Mutating a minibinder against a Neisseria DUF306 domain-containing protein

The binder covers a helix and neighbouring loops on its target, a DUF306 domain-containing protein from Neisseria. Nothing here is measured: every structure and every change in binding is a model's prediction.

Target sequence: MLAACTVTPQQSGSAAPPQSSTHVKRIWKLIEMEGFSRDQLINAKATMDWTKLPKIHAYMGCNQLIFSAEKMNAGQISFSNAAATRMYCAETMKLEQTFLSKLNSIHSYTVQGHELILNSPKGKSMRFIAEDWD

Starting binder, 73 residues: MILDNKPVKIAEISLEEAKKLKEKFKKNVIPYYDKETNEEVAFLIKENDDYMLLAEYDKEKDKYIVYVQPLEQ

The predicted pose of the binder on its target:
Amino acid sequence: MLAACTVTPQQSGSAAPPQSSTHVKRIWKLIEMEGFSRDQLINAKATMDWTKLPKIHAYMGCNQLIFSAEKMNAGQISFSNAAATRMYCAETMKLEQTFLSKLNSIHSYTVQGHELILNSPKGKSMRFIAEDWD
Amino acid sequence: MILDNKPVKIAEISLEEAKKLKEKFKKNVIPYYDKETNEEVAFLIKENDDYMLLAEYDKEKDKYIVYVQPLEQ
Repeated sequence: MLAACTVTPQQSGSAAPPQSSTHVKRIWKLIEMEGFSRDQLINAKATMDWTKLPKIHAYMGCNQLIFSAEKMNAGQISFSNAAATRMYCAETMKLEQTFLSKLNSIHSYTVQGHELILNSPKGKSMRFIAEDWD
Repeated sequence: MILDNKPVKIAEISLEEAKKLKEKFKKNVIPYYDKETNEEVAFLIKENDDYMLLAEYDKEKDKYIVYVQPLEQ
């Protein structure tokens, strides 16, 4: 059958990437989000900590952001409203607010290897790399 | 980027005008504070996910400088 001709991909152990909860429980560094260069994201130390799911701590250059993963199942996810500190950092306010805004539209995720992609109805919204892979 | 994700200055307003603006948008106003002094140095008005109004206090002018800040392309 069709699958037969490519069965190697299915049984190869190249990765059974998606399903392990420990595979997703990492600290994720934001490396792609529309409107920001990779250097901006790196300099802001933009990160999201999934090691304590469903509770998530995130940092987008200024404030501590705290929220929860909800309905996390089979690559689906949504996020609660975030609590945040309220310190003003002129250089990163746009980044922090853009992240929070995009978070509202996320409904799924993909983890492959050491990358996490968060998706919105418009497609790939944000891409992260595991901090310990760096 | 092309859309120019940079803030666009739209006004300079007095402290009294800023107070009235905050009263108008009340629940949509989010204050931000200086880390060291804990005094308010900015506030944000967010009515949707596409852009926000950002008011930064300018100590030399004793006014808030108001910007429209795009959040998404």

At the start, the binder's second strand lies along the target loop R86–Y88, while later strands and loops meet the target helix around K94, Q97 and S101. Each step mutates the incumbent, the best design so far, and is compared with it.

1. Q: What does Y32→W do in the binder's second strand? A: Computed binding goes down sharply. Y32 rests against target R86, M87, Y88 and M93 and hydrogen-bonds to Q97. The variant has no reliable pose, so it is only an inference that tryptophan is too bulky here.

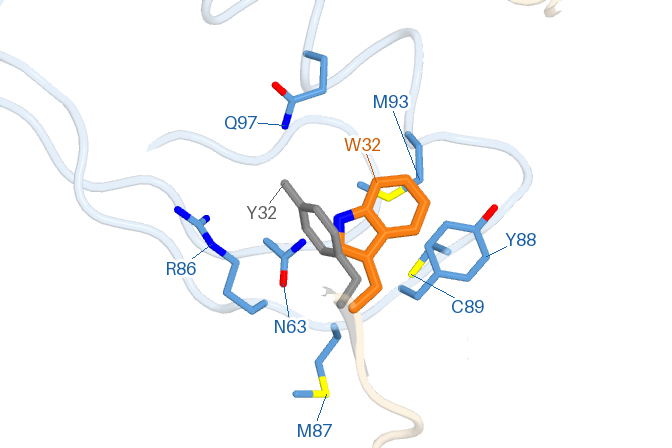
Y32→W overlaid on the incumbent's pose near target R86, Y88, M93 and Q97, with the old side chain gray, the new one orange and target residues blue. Each close-up shows one of several predicted models, with close polar atoms joined by dashes; the text goes by what most predictions agree on, which may be fewer bonds.

2. Q: How does Y32→R fare at the same position? A: It sends computed binding far down, and the binder cannot be placed with confidence. Arginine replaces a broad aromatic ring with a positive charge, which may sit poorly beside target R86.

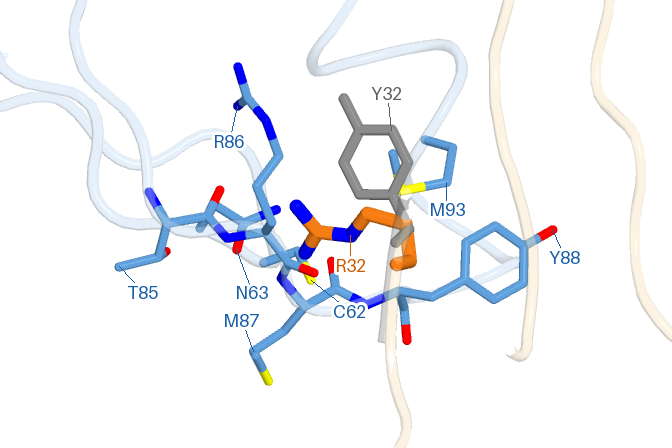
Y32→R overlaid on the incumbent's pose near target R86, M87, Y88 and M93.

3. Q: What follows from D34→E in a binder loop? A: Computed binding drops steeply, leaving no dependable pose. D34 has no lasting contact with the target and the charge is unchanged, so the contacts do not explain this.

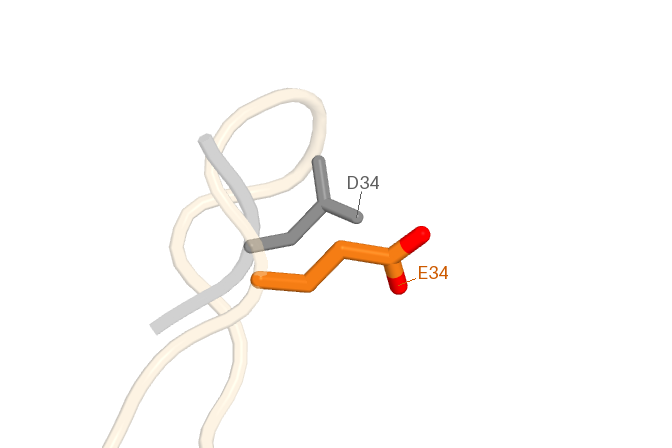
D34→E, with no target residue near enough to draw.

4. Q: What about Y33→I in the second strand? A: Computed binding goes down a long way. Y33 pairs its backbone with those of target R86 and Y88 and leans on R86. The variant's placement is uncertain; isoleucine can make the same backbone bonds, which suggests that the ring matters too.

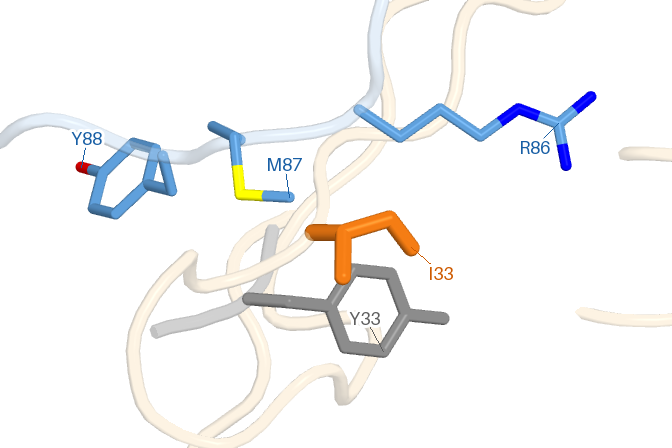
Y33→I beside target R86, M87 and Y88.

5. Q: What is the effect of Y32→F? A: Computed binding goes down. The ring still meets target R86, Y88 and M93, but the M87 contact and Q97 hydrogen bond disappear. The pose shifts, and binder L71 loses its backbone bond to target T98. Tyrosine's hydroxyl probably helps hold the binder in position.

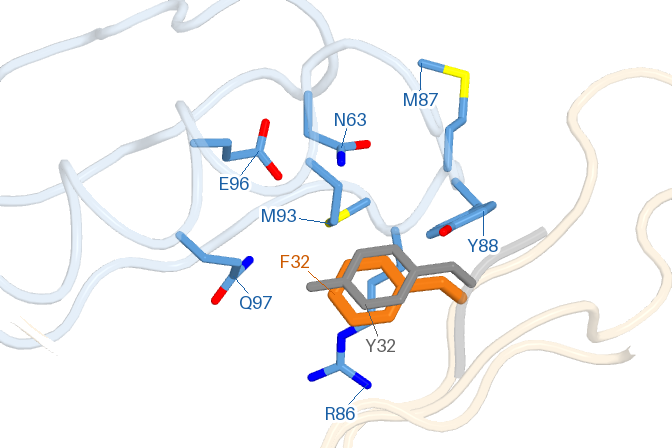
Y32→F among target R86, Y88, M93 and Q97.

6. Q: How does L71→S, near the binder's C-terminus, turn out? A: Computed binding falls heavily, and no trustworthy pose emerges. L71 lies against target Q97 and makes a backbone hydrogen bond to T98. Serine may be too small and polar to cover this part of the helix.

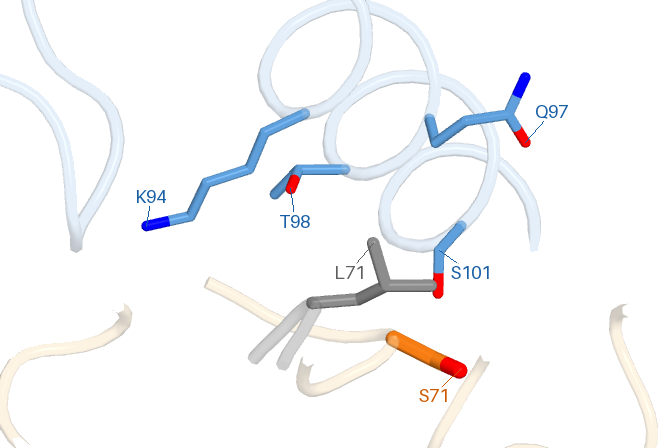
L71→S overlaid on the incumbent's pose near target K94, Q97, T98 and S101.

7. Q: What does K46→S do in a binder loop? A: It brings computed binding down. K46 only grazes target Q97 and S101; serine keeps no steady contact, and the backbone bond from binder L71 to target T98 is lost. Lysine's reach seems useful even where contact is light.

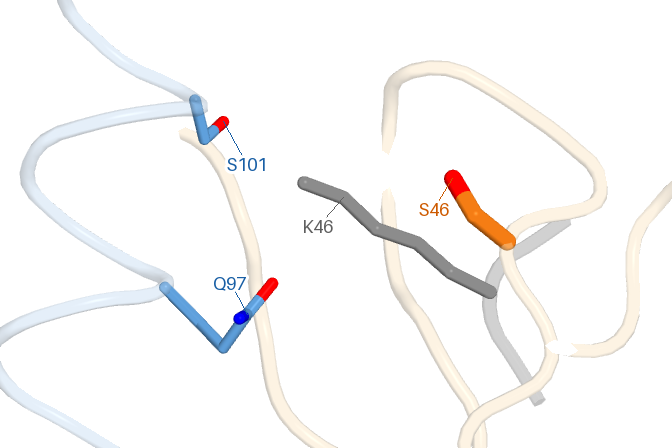
K46→S near target Q97 and S101.

8. Q: What happens with A42→S/M52→L/E72→D? A: Computed binding goes far down. In the incumbent, third-strand A42 touches target Y88, fourth-strand M52 touches target Q97, and E72 in the tail brushes target K102 and K122. With simultaneous mutations and no reliable new pose, none can be singled out.

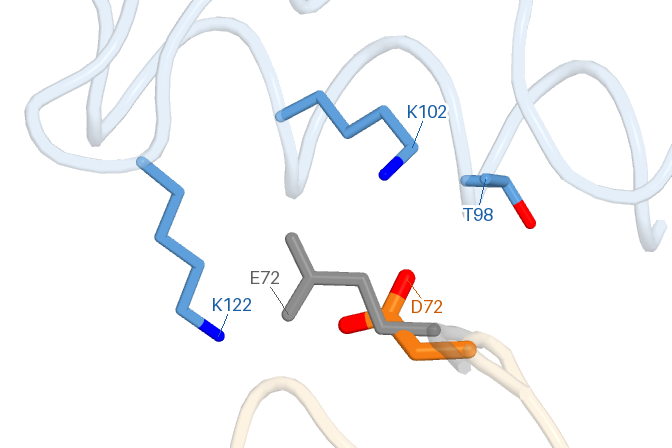
E72→D near target T98, K102 and K122.

9. Q: How does Y33→K fare in the second strand? A: Computed binding plunges, with no convincing placement of the binder. Tyrosine's flat ring suits stacking against an arginine such as target R86, whereas lysine may repel it. As with isoleucine, losing the ring is a plausible cause.

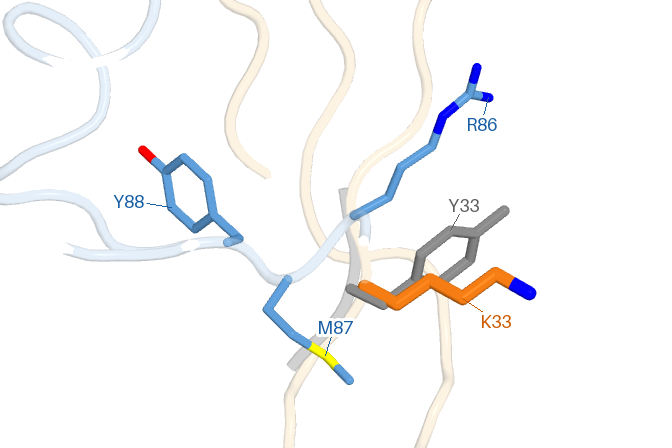
Y33→K beside target R86, M87 and Y88.

10. Q: What comes of A42→D/L71→I/Q73→E? A: Computed binding is down by a wide margin. The original residues touch target Y88, Q97 and E34, respectively, and the variant's pose is unresolved. Acids beside target Y88 or E34 could be costly, as could isoleucine's different branching, but these effects cannot be separated.

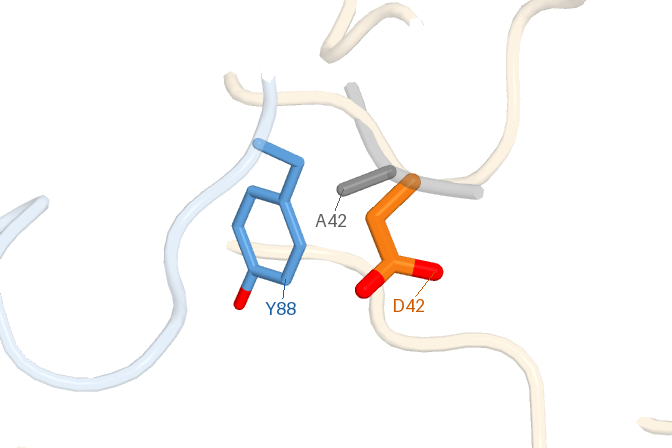
A42→D overlaid on the incumbent's pose beside target Y88.

11. Q: What does E72→P do in the binder's tail? A: Computed binding goes up, and this variant becomes the incumbent. Where glutamate skims target K102 and K122, proline settles against G35, F36 and T98. Binder Q73 gains a backbone hydrogen bond to target K102, while binder L71 loses its bond to T98. Proline's rigid, nonpolar ring may steady the tail on this patch.

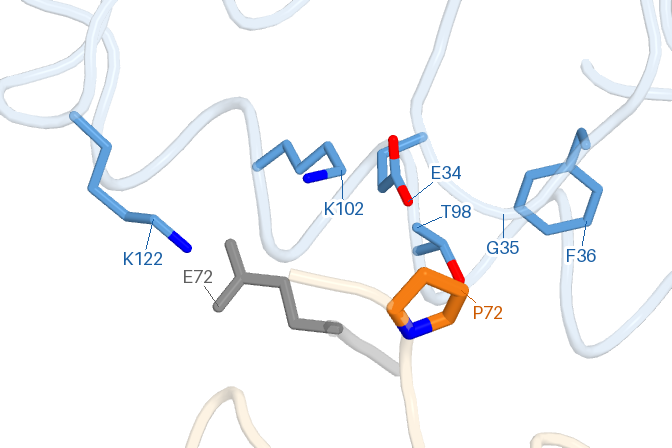
E72→P among target G35, F36, T98 and K102.

12. Q: What about N5→D in the binder's N-terminal loop? A: Computed binding stays about level, and the incumbent keeps N5. A backbone hydrogen bond to target K94 gives way to a glancing contact. Merely placing an acid near a lysine does not ensure a salt bridge.

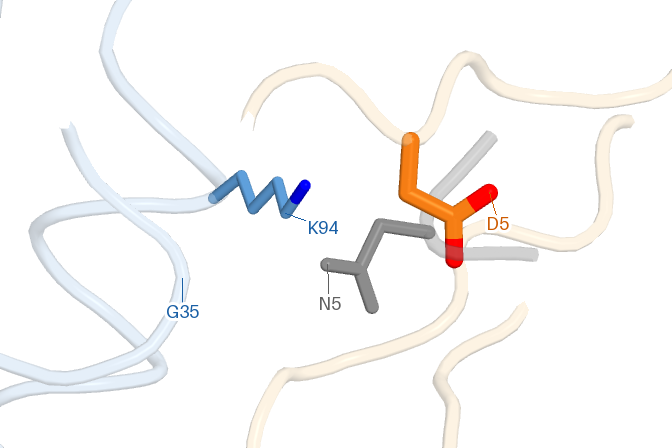
N5→D near target G35 and K94.

13. Q: How does the loop mutation K46→I turn out? A: Computed binding goes down sharply. In this incumbent, K46 hydrogen-bonds to target Q97 and S101. Isoleucine hardly reaches Q97, and binder D49 stops resting on S101. Together with the serine result, this suggests a need for a long hydrogen-bond donor.

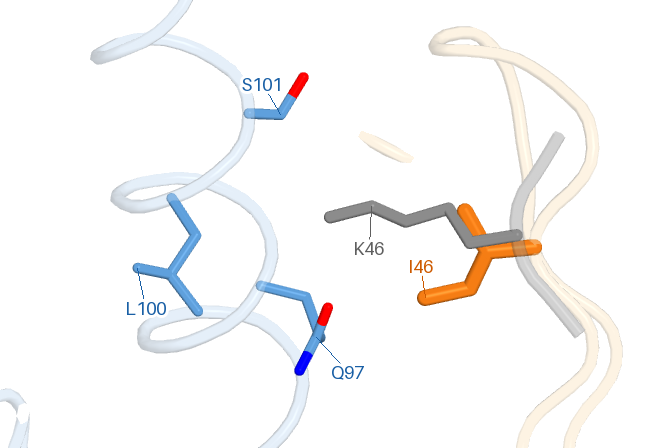
K46→I near target Q97, L100 and S101.

14. Q: What follows from E56→L/Y64→W/Q69→E, in the fourth and fifth strands? A: Computed binding rises, and all three are carried forward. L56 gives up glutamate's hydrogen bond to target Y88 but still lies against it. E69 keeps the contact with target K94 and adds a salt bridge, while binder position 64 has no steady contact before or after. Binder M52 also gains contact with target M93, and binder P72 with target E34. Charge pairing and nonpolar packing may both help, but no mutation is tested alone.

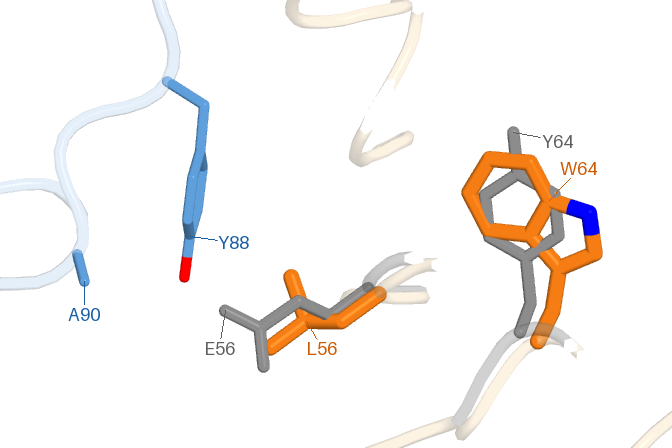
E56→L/Y64→W with target Y88 and A90.

15. Q: What happens with N5→T/Y33→W/D49→E? A: Computed binding goes down steeply. T5 turns a faint contact with target K94 into a backbone hydrogen bond, and W33 preserves tyrosine's contacts. However, loop residue E49 only brushes target S101, which D49 touches and hydrogen-bonds to. Binder E69 loses its salt bridge, and binder M52 its contact with target M93. These losses may outweigh the gains, including a backbone bond from binder P70 to target K94, but the responsible mutation is unclear.

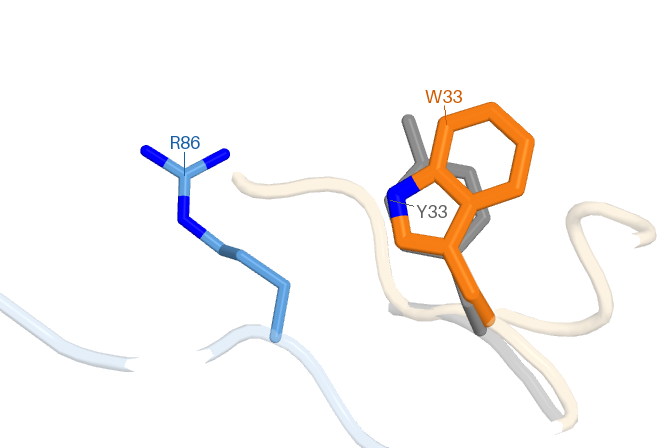
Y33→W beside target R86.

16. Q: What does M52→Y do in the fourth strand? A: It takes computed binding up and is kept. Methionine touches target M93, K94 and Q97, tyrosine only Q97. Yet binder K46 gains hydrogen bonds to target S101 and the Q97 backbone, and binder P70 gains a backbone bond to target K94. The ring may help indirectly, by seating its neighbours against the helix.

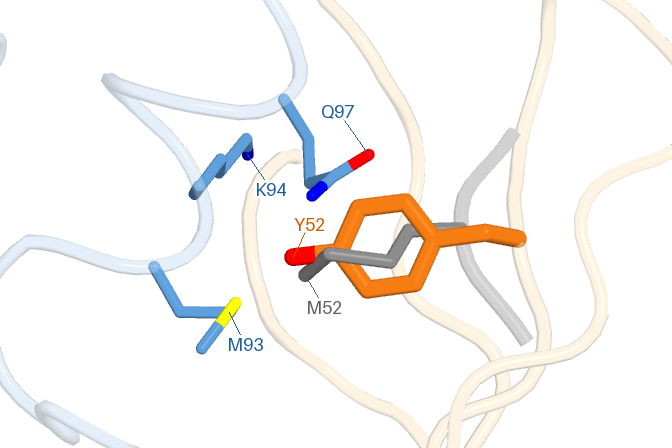
M52→Y near target M93, K94 and Q97.

The best design overall carries M52→Y/E56→L/Y64→W/Q69→E/E72→P. Its computed binding is far above that of the start, and its interface is confidently predicted.

Final binder: MILDNKPVKIAEISLEEAKKLKEKFKKNVIPYYDKETNEEVAFLIKENDDYYLLALYDKEKDKWIVYVEPLPQ

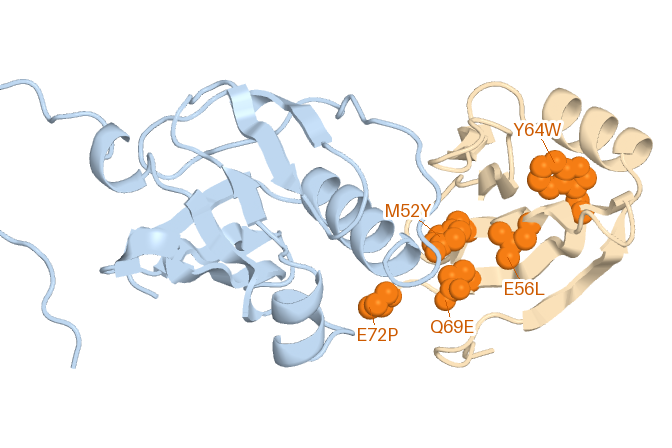
The final complex, with the target pale blue, the binder pale orange and side chains that differ from the start as orange spheres.

Along the target's R86–Y88 loop, the predictions favor tyrosine at binder positions 32 and 33. Y32 links that loop to target Q97 through its ring and hydroxyl, while Y33 combines backbone pairing with packing against target R86. The binder's nonpolar V41, A42 and L56 gather around target Y88.

Along the helix, they favor binder K46 and D49 for hydrogen bonds around target S101, and binder Y52 and L71 for covering target Q97. Binder P72 suits the patch at target G35, F36 and T98. Binder E69 offers an acid to target K94, though its benefit, like that of L56, is seen only in combination.

The predictions argue against replacing binder Y32, even with another aromatic residue, removing the ring at 33, lengthening D34, shortening K46 or shrinking L71 to serine. Even conservative mutations can cost predicted binding on this surface.